The target is a LytTR family transcriptional regulator from Pedobacter sp.

Target sequence: MNTIKLAGVRHPLPLSHIMYVLGDGNYSDAHTDDGKRILSSMTLKTIEGQSKGLIRIHKGALVNPAFIDQAASHVLLKKRTFAFITMQDGKMLSVARRRWAMLIAWE

Starting binder sequence: QFNLAPDLTAEELVGLGIAISEAVDAADESGEPSERVPDLAEVIDRRGFRVIKDKTLEEVEAFAEGADLDRARRIVEEALQ

The two are predicted to dock like this:
Amino acid sequence: MNTIKLAGVRHPLPLSHIMYVLGDGNYSDAHTDDGKRILSSMTLKTIEGQSKGLIRIHKGALVNPAFIDQAASHVLLKKRTFAFITMQDGKMLSVARRRWAMLIAWE
Amino acid sequence: QFNLAPDLTAEELVGLGIAISEAVDAADESGEPSERVPDLAEVIDRRGFRVIKDKTLEEVEAFAEGADLDRARRIVEEALQ
């Protein structure tokens, strides 16, 4: 099981528990499968470089494809008309269209 | 904060979805390291999903092509200021 050590967070976090990570250039906000949020001073670029299971859907977001709600996202993913996905907690996230190939290939 | 009227039509939601996707693409491609990508996907989250979930894929595509995109783009631009 792969873990990531987030700056400012005492214990390593299993990558399999991370649904998505949001960032704004100064810090990151990891959302975990138990509904908790973990703030860190690490950038998304650094987190992406330390993880193999997270996909960059735009420069402000990383997602774990295992937590995409494919039933709720089916229409949007199939046609790329709306570049959005829905995560299993109900969060809708934008996907930059140039990054769709990486997301689709992961599945 | 983006202010979303509760009575948006299906066409308006589709148009906003397209405009938001365009803004996300533009921000992602800009090369500005600190430029934030707009997180307006919630505009089309539960309400947009309810509107389109009972439509065929072809009906959603027709709405996307018929949307008033200039108005939707202005709404998104204002929300980003």

All structures and binding effects described here were computed, and none was measured.

The first step was S21Q, in the binder's first helix, where serine only grazed the target's F82, A83, F84 and R97. With S21Q, predicted binding weakened, and the starting design remained the running best. The glutamine packed against the target's F82 and W100 and hydrogen-bonded to the backbone of A83 and V95, while binder V37 lost contact with target K59. These contacts do not readily explain the decline.

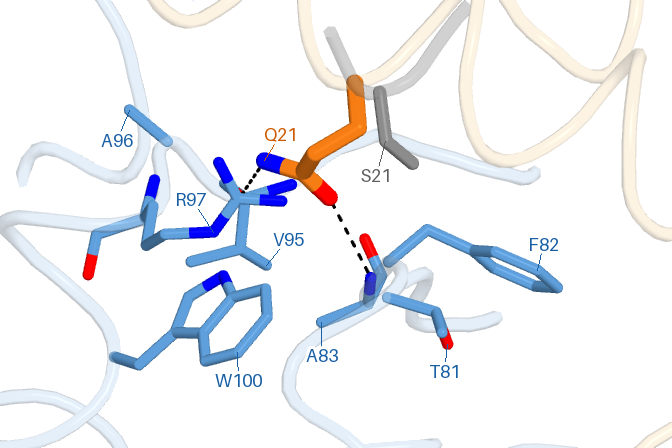
S21Q near target F82, A83, V95 and W100, with the old side chain gray, the new one orange and target residues blue. Throughout, dashed lines are the polar contacts of just the one model drawn; a bond that most other predictions lack is treated as absent in the text.

Next came G48V/L57D. G48, in helix 2, had no lasting target contact, and L57, in helix 3, brushed the target's V75 and K78. Per the calculations, the pair appeared to boost binding greatly, and it became the running best. V48 packed on target F82, and D57 on target L76. The binder also shifted, bringing its E42 against target K91 and into a hydrogen bond with the backbone of M92, while giving up some contacts with H58 and K59. Covering an aromatic ring with valine plausibly helped, but neither swap was tested alone.

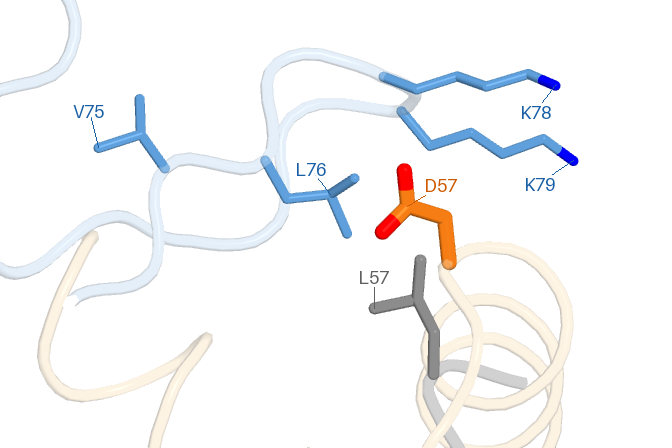
L57D beside target V75, L76, K78 and K79.

The following step was R46L/E61Q/A64V. In helix 2, R46 hydrogen-bonded to the backbone of target G90 and lay against M92. In helix 3, E61 rested on target L76 and K78, and A64 skimmed T81. The variant's modelled interaction lost much strength against the running best, so it was dropped. L46 still touched target M92, but a leucine side chain cannot make the bond to G90. Q61 and V64 made only glancing contacts, binder E42 lost its bond to M92, and D57 left target L76. Losing both backbone bonds may have been costly.

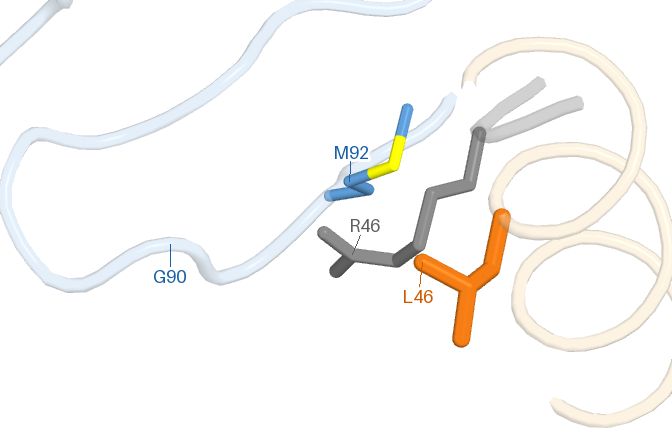
R46L beside target G90 and M92.

G17A/E35F/E61Q followed. G17, in helix 1, hardly reached target F82, the loop residue E35 sat near the like-charged target D24, and E61 lay on target L76 and K78. Compared with the running best, this binder showed a gain in predicted affinity, and all three swaps were kept. A17 and binder V60 now packed on F82, though I18 slipped off it. F35 rested against D24, and Q61 grazed target K79. Likely contributors were relief of charge repulsion and an alanine that both favors a helix and touches the ring. E61Q had now appeared in a loss and a gain, leaving its own effect unclear.

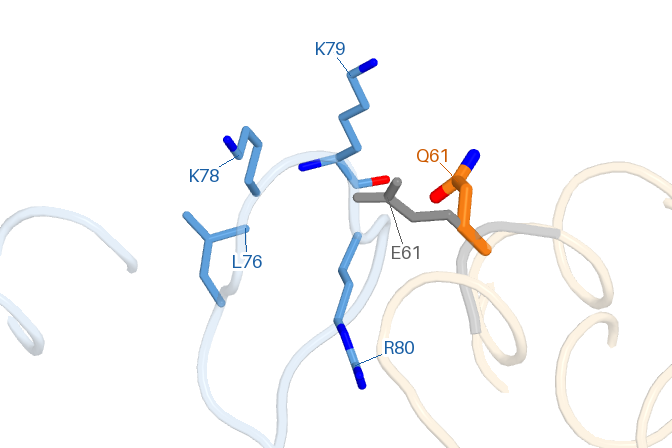
E61Q near target L76, K78, K79 and R80.

In I18F/S21E/I52E, all three positions bordered target F82. I18 touched it lightly, S21 packed on it, and I52, in helix 2, lay against it and the target's H74 and F84. With these swaps, predicted binding weakened sharply, and they were discarded. No reliable bound arrangement emerged, so new contacts could not be read. Two carboxylates beside an aromatic patch may have been too costly to strip of water.

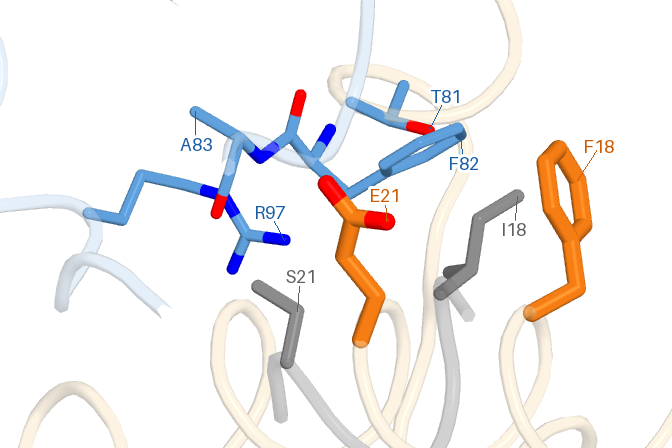
S21E and I18F, laid onto the earlier design's pose, near target T81, F82, A83 and R97.

A17V/I18N/D28W changed helix 1. A17 packed on target F82 and I18 brushed it. D28 formed salt bridges with the target's R98 and R99, hydrogen-bonded to K59 and R98, and lay against H58 and A96. In the calculations, the trio appeared to compromise binding severely and was not kept. The model could not place the binder with confidence. A bulky, neutral tryptophan cannot pair with arginines as aspartate does, which makes D28W a suspect, though an unproven one.

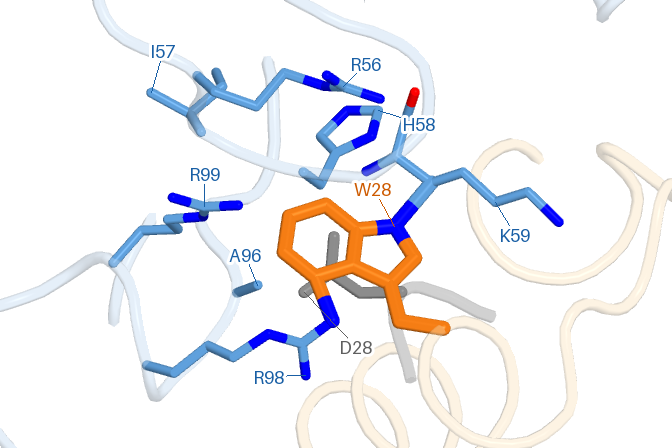
D28W among target H58, K59, A96, R98 and R99.

Then came A17M/D25Y/V60I. A17 and helix 3's V60 both touched target F82, while D25, in helix 1, held target R97 through a salt bridge, packing and a hydrogen bond to its backbone. The variant's computed interaction lost a great deal of strength against the running best, which stood. Its placement on the target was uncertain. Tyrosine removed the charge facing R97, and the two larger side chains may have crowded F82.

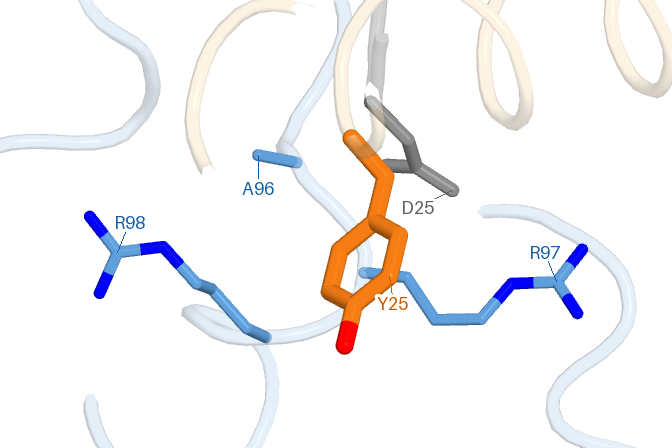
D25Y near target A96, R97 and R98.

The single swap P33L altered a binder loop residue with no consistent target contact. Relative to the running best, this binder showed a large loss of predicted affinity and was set aside. L33 reached target K59, but binder E42 lost its hold on target M92, and R46 its bond to G90. Proline restricts the backbone, so it may have kept the loop in a shape that positioned helix 2.

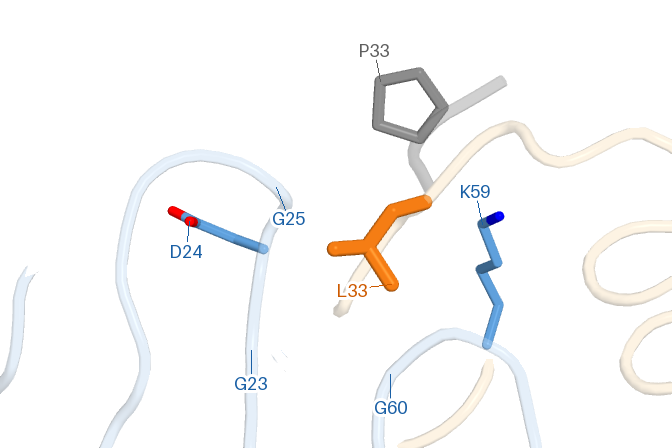
P33L near target D24, G25, K59 and G60.

The next step applied S21Q to the running best, in which S21 packed on target F82. With S21Q, predicted binding improved, and the swap was carried forward. As in the first step, glutamine touched the target's F82 and W100 and bonded to the backbone of A83 and V95, but this time no contact was lost elsewhere. The intervening swaps may have seated the binder so that it could accept the longer side chain. A swap's value can depend on its surroundings.

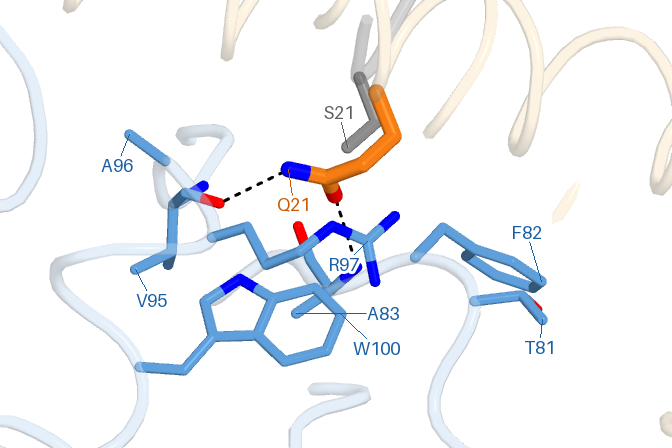
S21Q beside target F82, A83, V95 and W100.

D45L/F49Y/I75T came next. In helix 2, D45 lay on target F84 and hydrogen-bonded to S94, and F49 packed on target A72 and F84. I75, in helix 4, had no stable target contact. By the calculations, the combination appeared to be about neutral, and the running best was unchanged. L45 packed on F84 and S94, Y49 added target M92, binder I52 gained F84, and T75 stayed clear of the target. Extra packing may have offset the lost hydrogen bond.

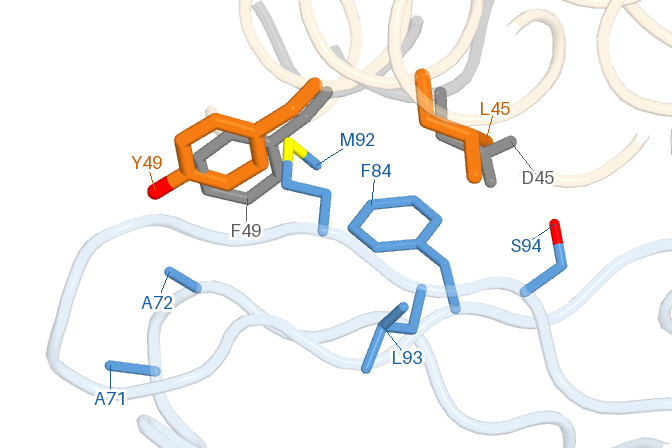
F49Y and D45L near target A72, F84, M92 and S94.

For I18V/E32V/E65R, the old I18 rested on target T81, while loop residue E32 and helix 3's E65 only skirted target K59 and K79, respectively. The predicted interaction lost considerable strength against the running best, and the variant was dropped. V18 packed on target F82, V32 still grazed K59, and R65 found no steady partner. The binder shifted, and despite some new contacts, its Q21 left target W100 and its D28 and P38 left H58. Removing two negative charges near target lysines may have contributed.

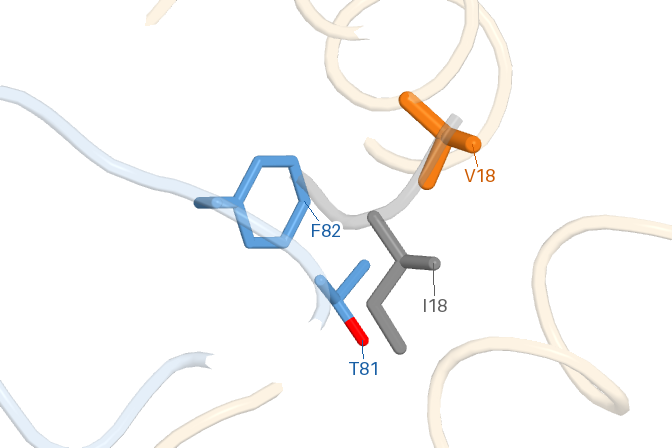
I18V beside target T81 and F82.

I18V/Q21K/E42I involved I18, on target T81, and Q21, with its two bonds to the target backbone. It also involved helix 2's E42, which packed on target K91 and M92, salt-bridged the former and bonded to the backbone of the latter. Compared with the running best, this binder showed a steep loss of computed affinity and was discarded. No dependable complex was modelled. Lysine cannot accept hydrogen bonds as glutamine does, and isoleucine cannot form a salt bridge, so either could have mattered.

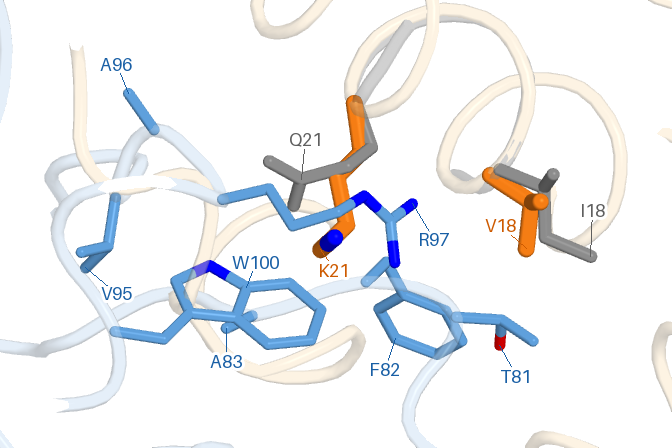
Q21K and I18V, laid onto the earlier design's pose, near target T81, F82, A83, V95 and W100.

D45L was then tried alone, replacing the aspartate that touched target F84 and bonded to S94. With D45L, predicted binding held about steady, and the running best kept D45. Leucine again packed on both target residues, and binder I52 again gained F84. This position seems able to trade a hydrogen bond for hydrophobic contact.

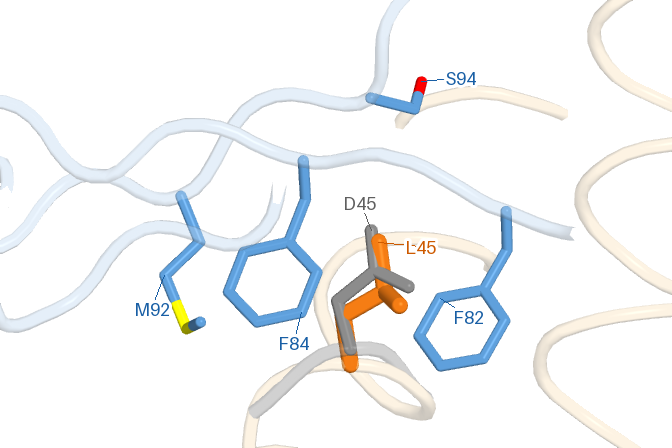
D45L beside target F84 and S94.

D25E lengthened the acidic side chain that salt-bridged target R97 and bonded to its backbone. In the model, D25E appeared to compromise binding heavily, and it was not adopted. E25 kept the backbone bond and packed on target A96 and R97, but the salt bridge vanished and binder Q21 lost target W100. The charge was unchanged, so the extra methylene probably put it in the wrong place.

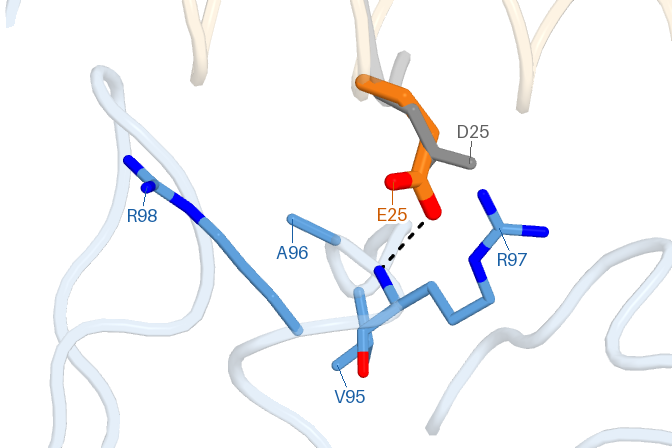
D25E near target A96, R97 and R98.

Q21N shortened the side chain that lay on target F82 and W100 and bonded to the backbone of A83 and V95. The variant's modelled interaction lost much strength against the running best, so glutamine stayed. N21 kept F82 and V95 and bonded to target S94, but missed A83 and W100. Despite small gains elsewhere, binder E42 and D45 lost their bonds to target M92 and S94. Asparagine was probably too short to span the site.

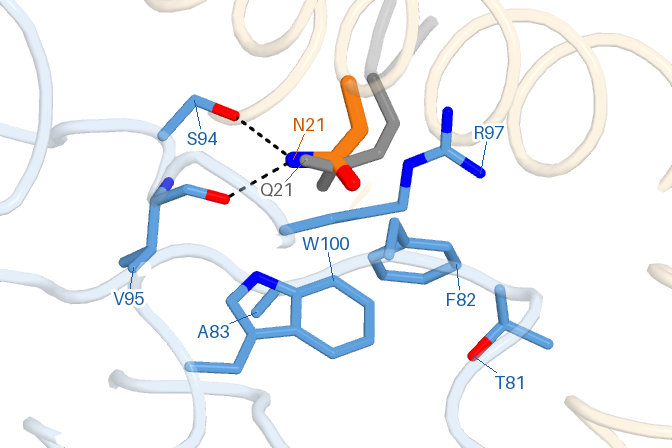
Q21N near target F82, A83, S94, V95 and W100.

Q21G/V24A/D28P changed three helix 1 residues: Q21, which bridged target A83 and V95; V24, which packed on target S94 and A96; and D28, which paired with target R98 and R99. Against the running best, this binder showed a large loss of predicted affinity and was dropped. It could not be positioned reliably. The swaps stripped away contacting atoms, and glycine and proline both tend to destabilize helices.

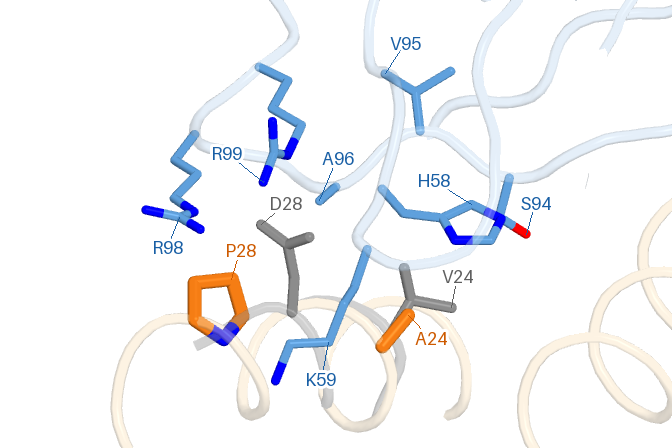
D28P and V24A, laid onto the earlier design's pose, near target H58, K59, S94, A96, R98 and R99.

The best design overall carried G17A/S21Q/E35F/G48V/L57D/E61Q. It was predicted to bind far better than the start, with a confidently modelled interface.

Final binder sequence: QFNLAPDLTAEELVGLAIAIQEAVDAADESGEPSFRVPDLAEVIDRRVFRVIKDKTDEEVQAFAEGADLDRARRIVEEALQ

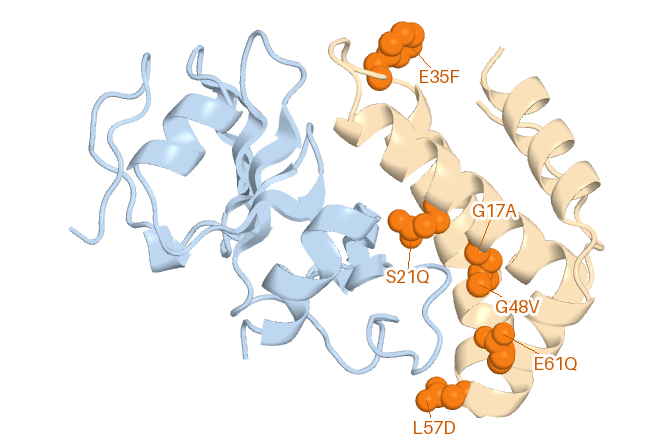
The final complex, with the target pale blue, the binder pale orange and side chains that differ from the start as orange spheres.

For this target, the predictions favor nonpolar cover over its aromatic patch, with binder A17, V48, I52 and V60 around F82 and binder F49 on F84. They favor glutamine at binder position 21, once the surrounding interface suits it, to reach the target's W100 and the backbone of A83 and V95. Aspartates at binder positions 25 and 28 suit the target's R97, R98 and R99, with binder V24 packing on S94 and A96 nearby. Binder E42 and R46 secure the target's G90 to M92 stretch, while position 45 accepts aspartate or leucine.

Single swaps argue against lengthening binder D25, shortening Q21 or replacing P33 with leucine. Combined swaps suggest, less firmly, avoiding charge or extra bulk around target F82, the loss of acidic groups facing the target's arginines and lysines, and helix-breaking residues in the binder's first helix.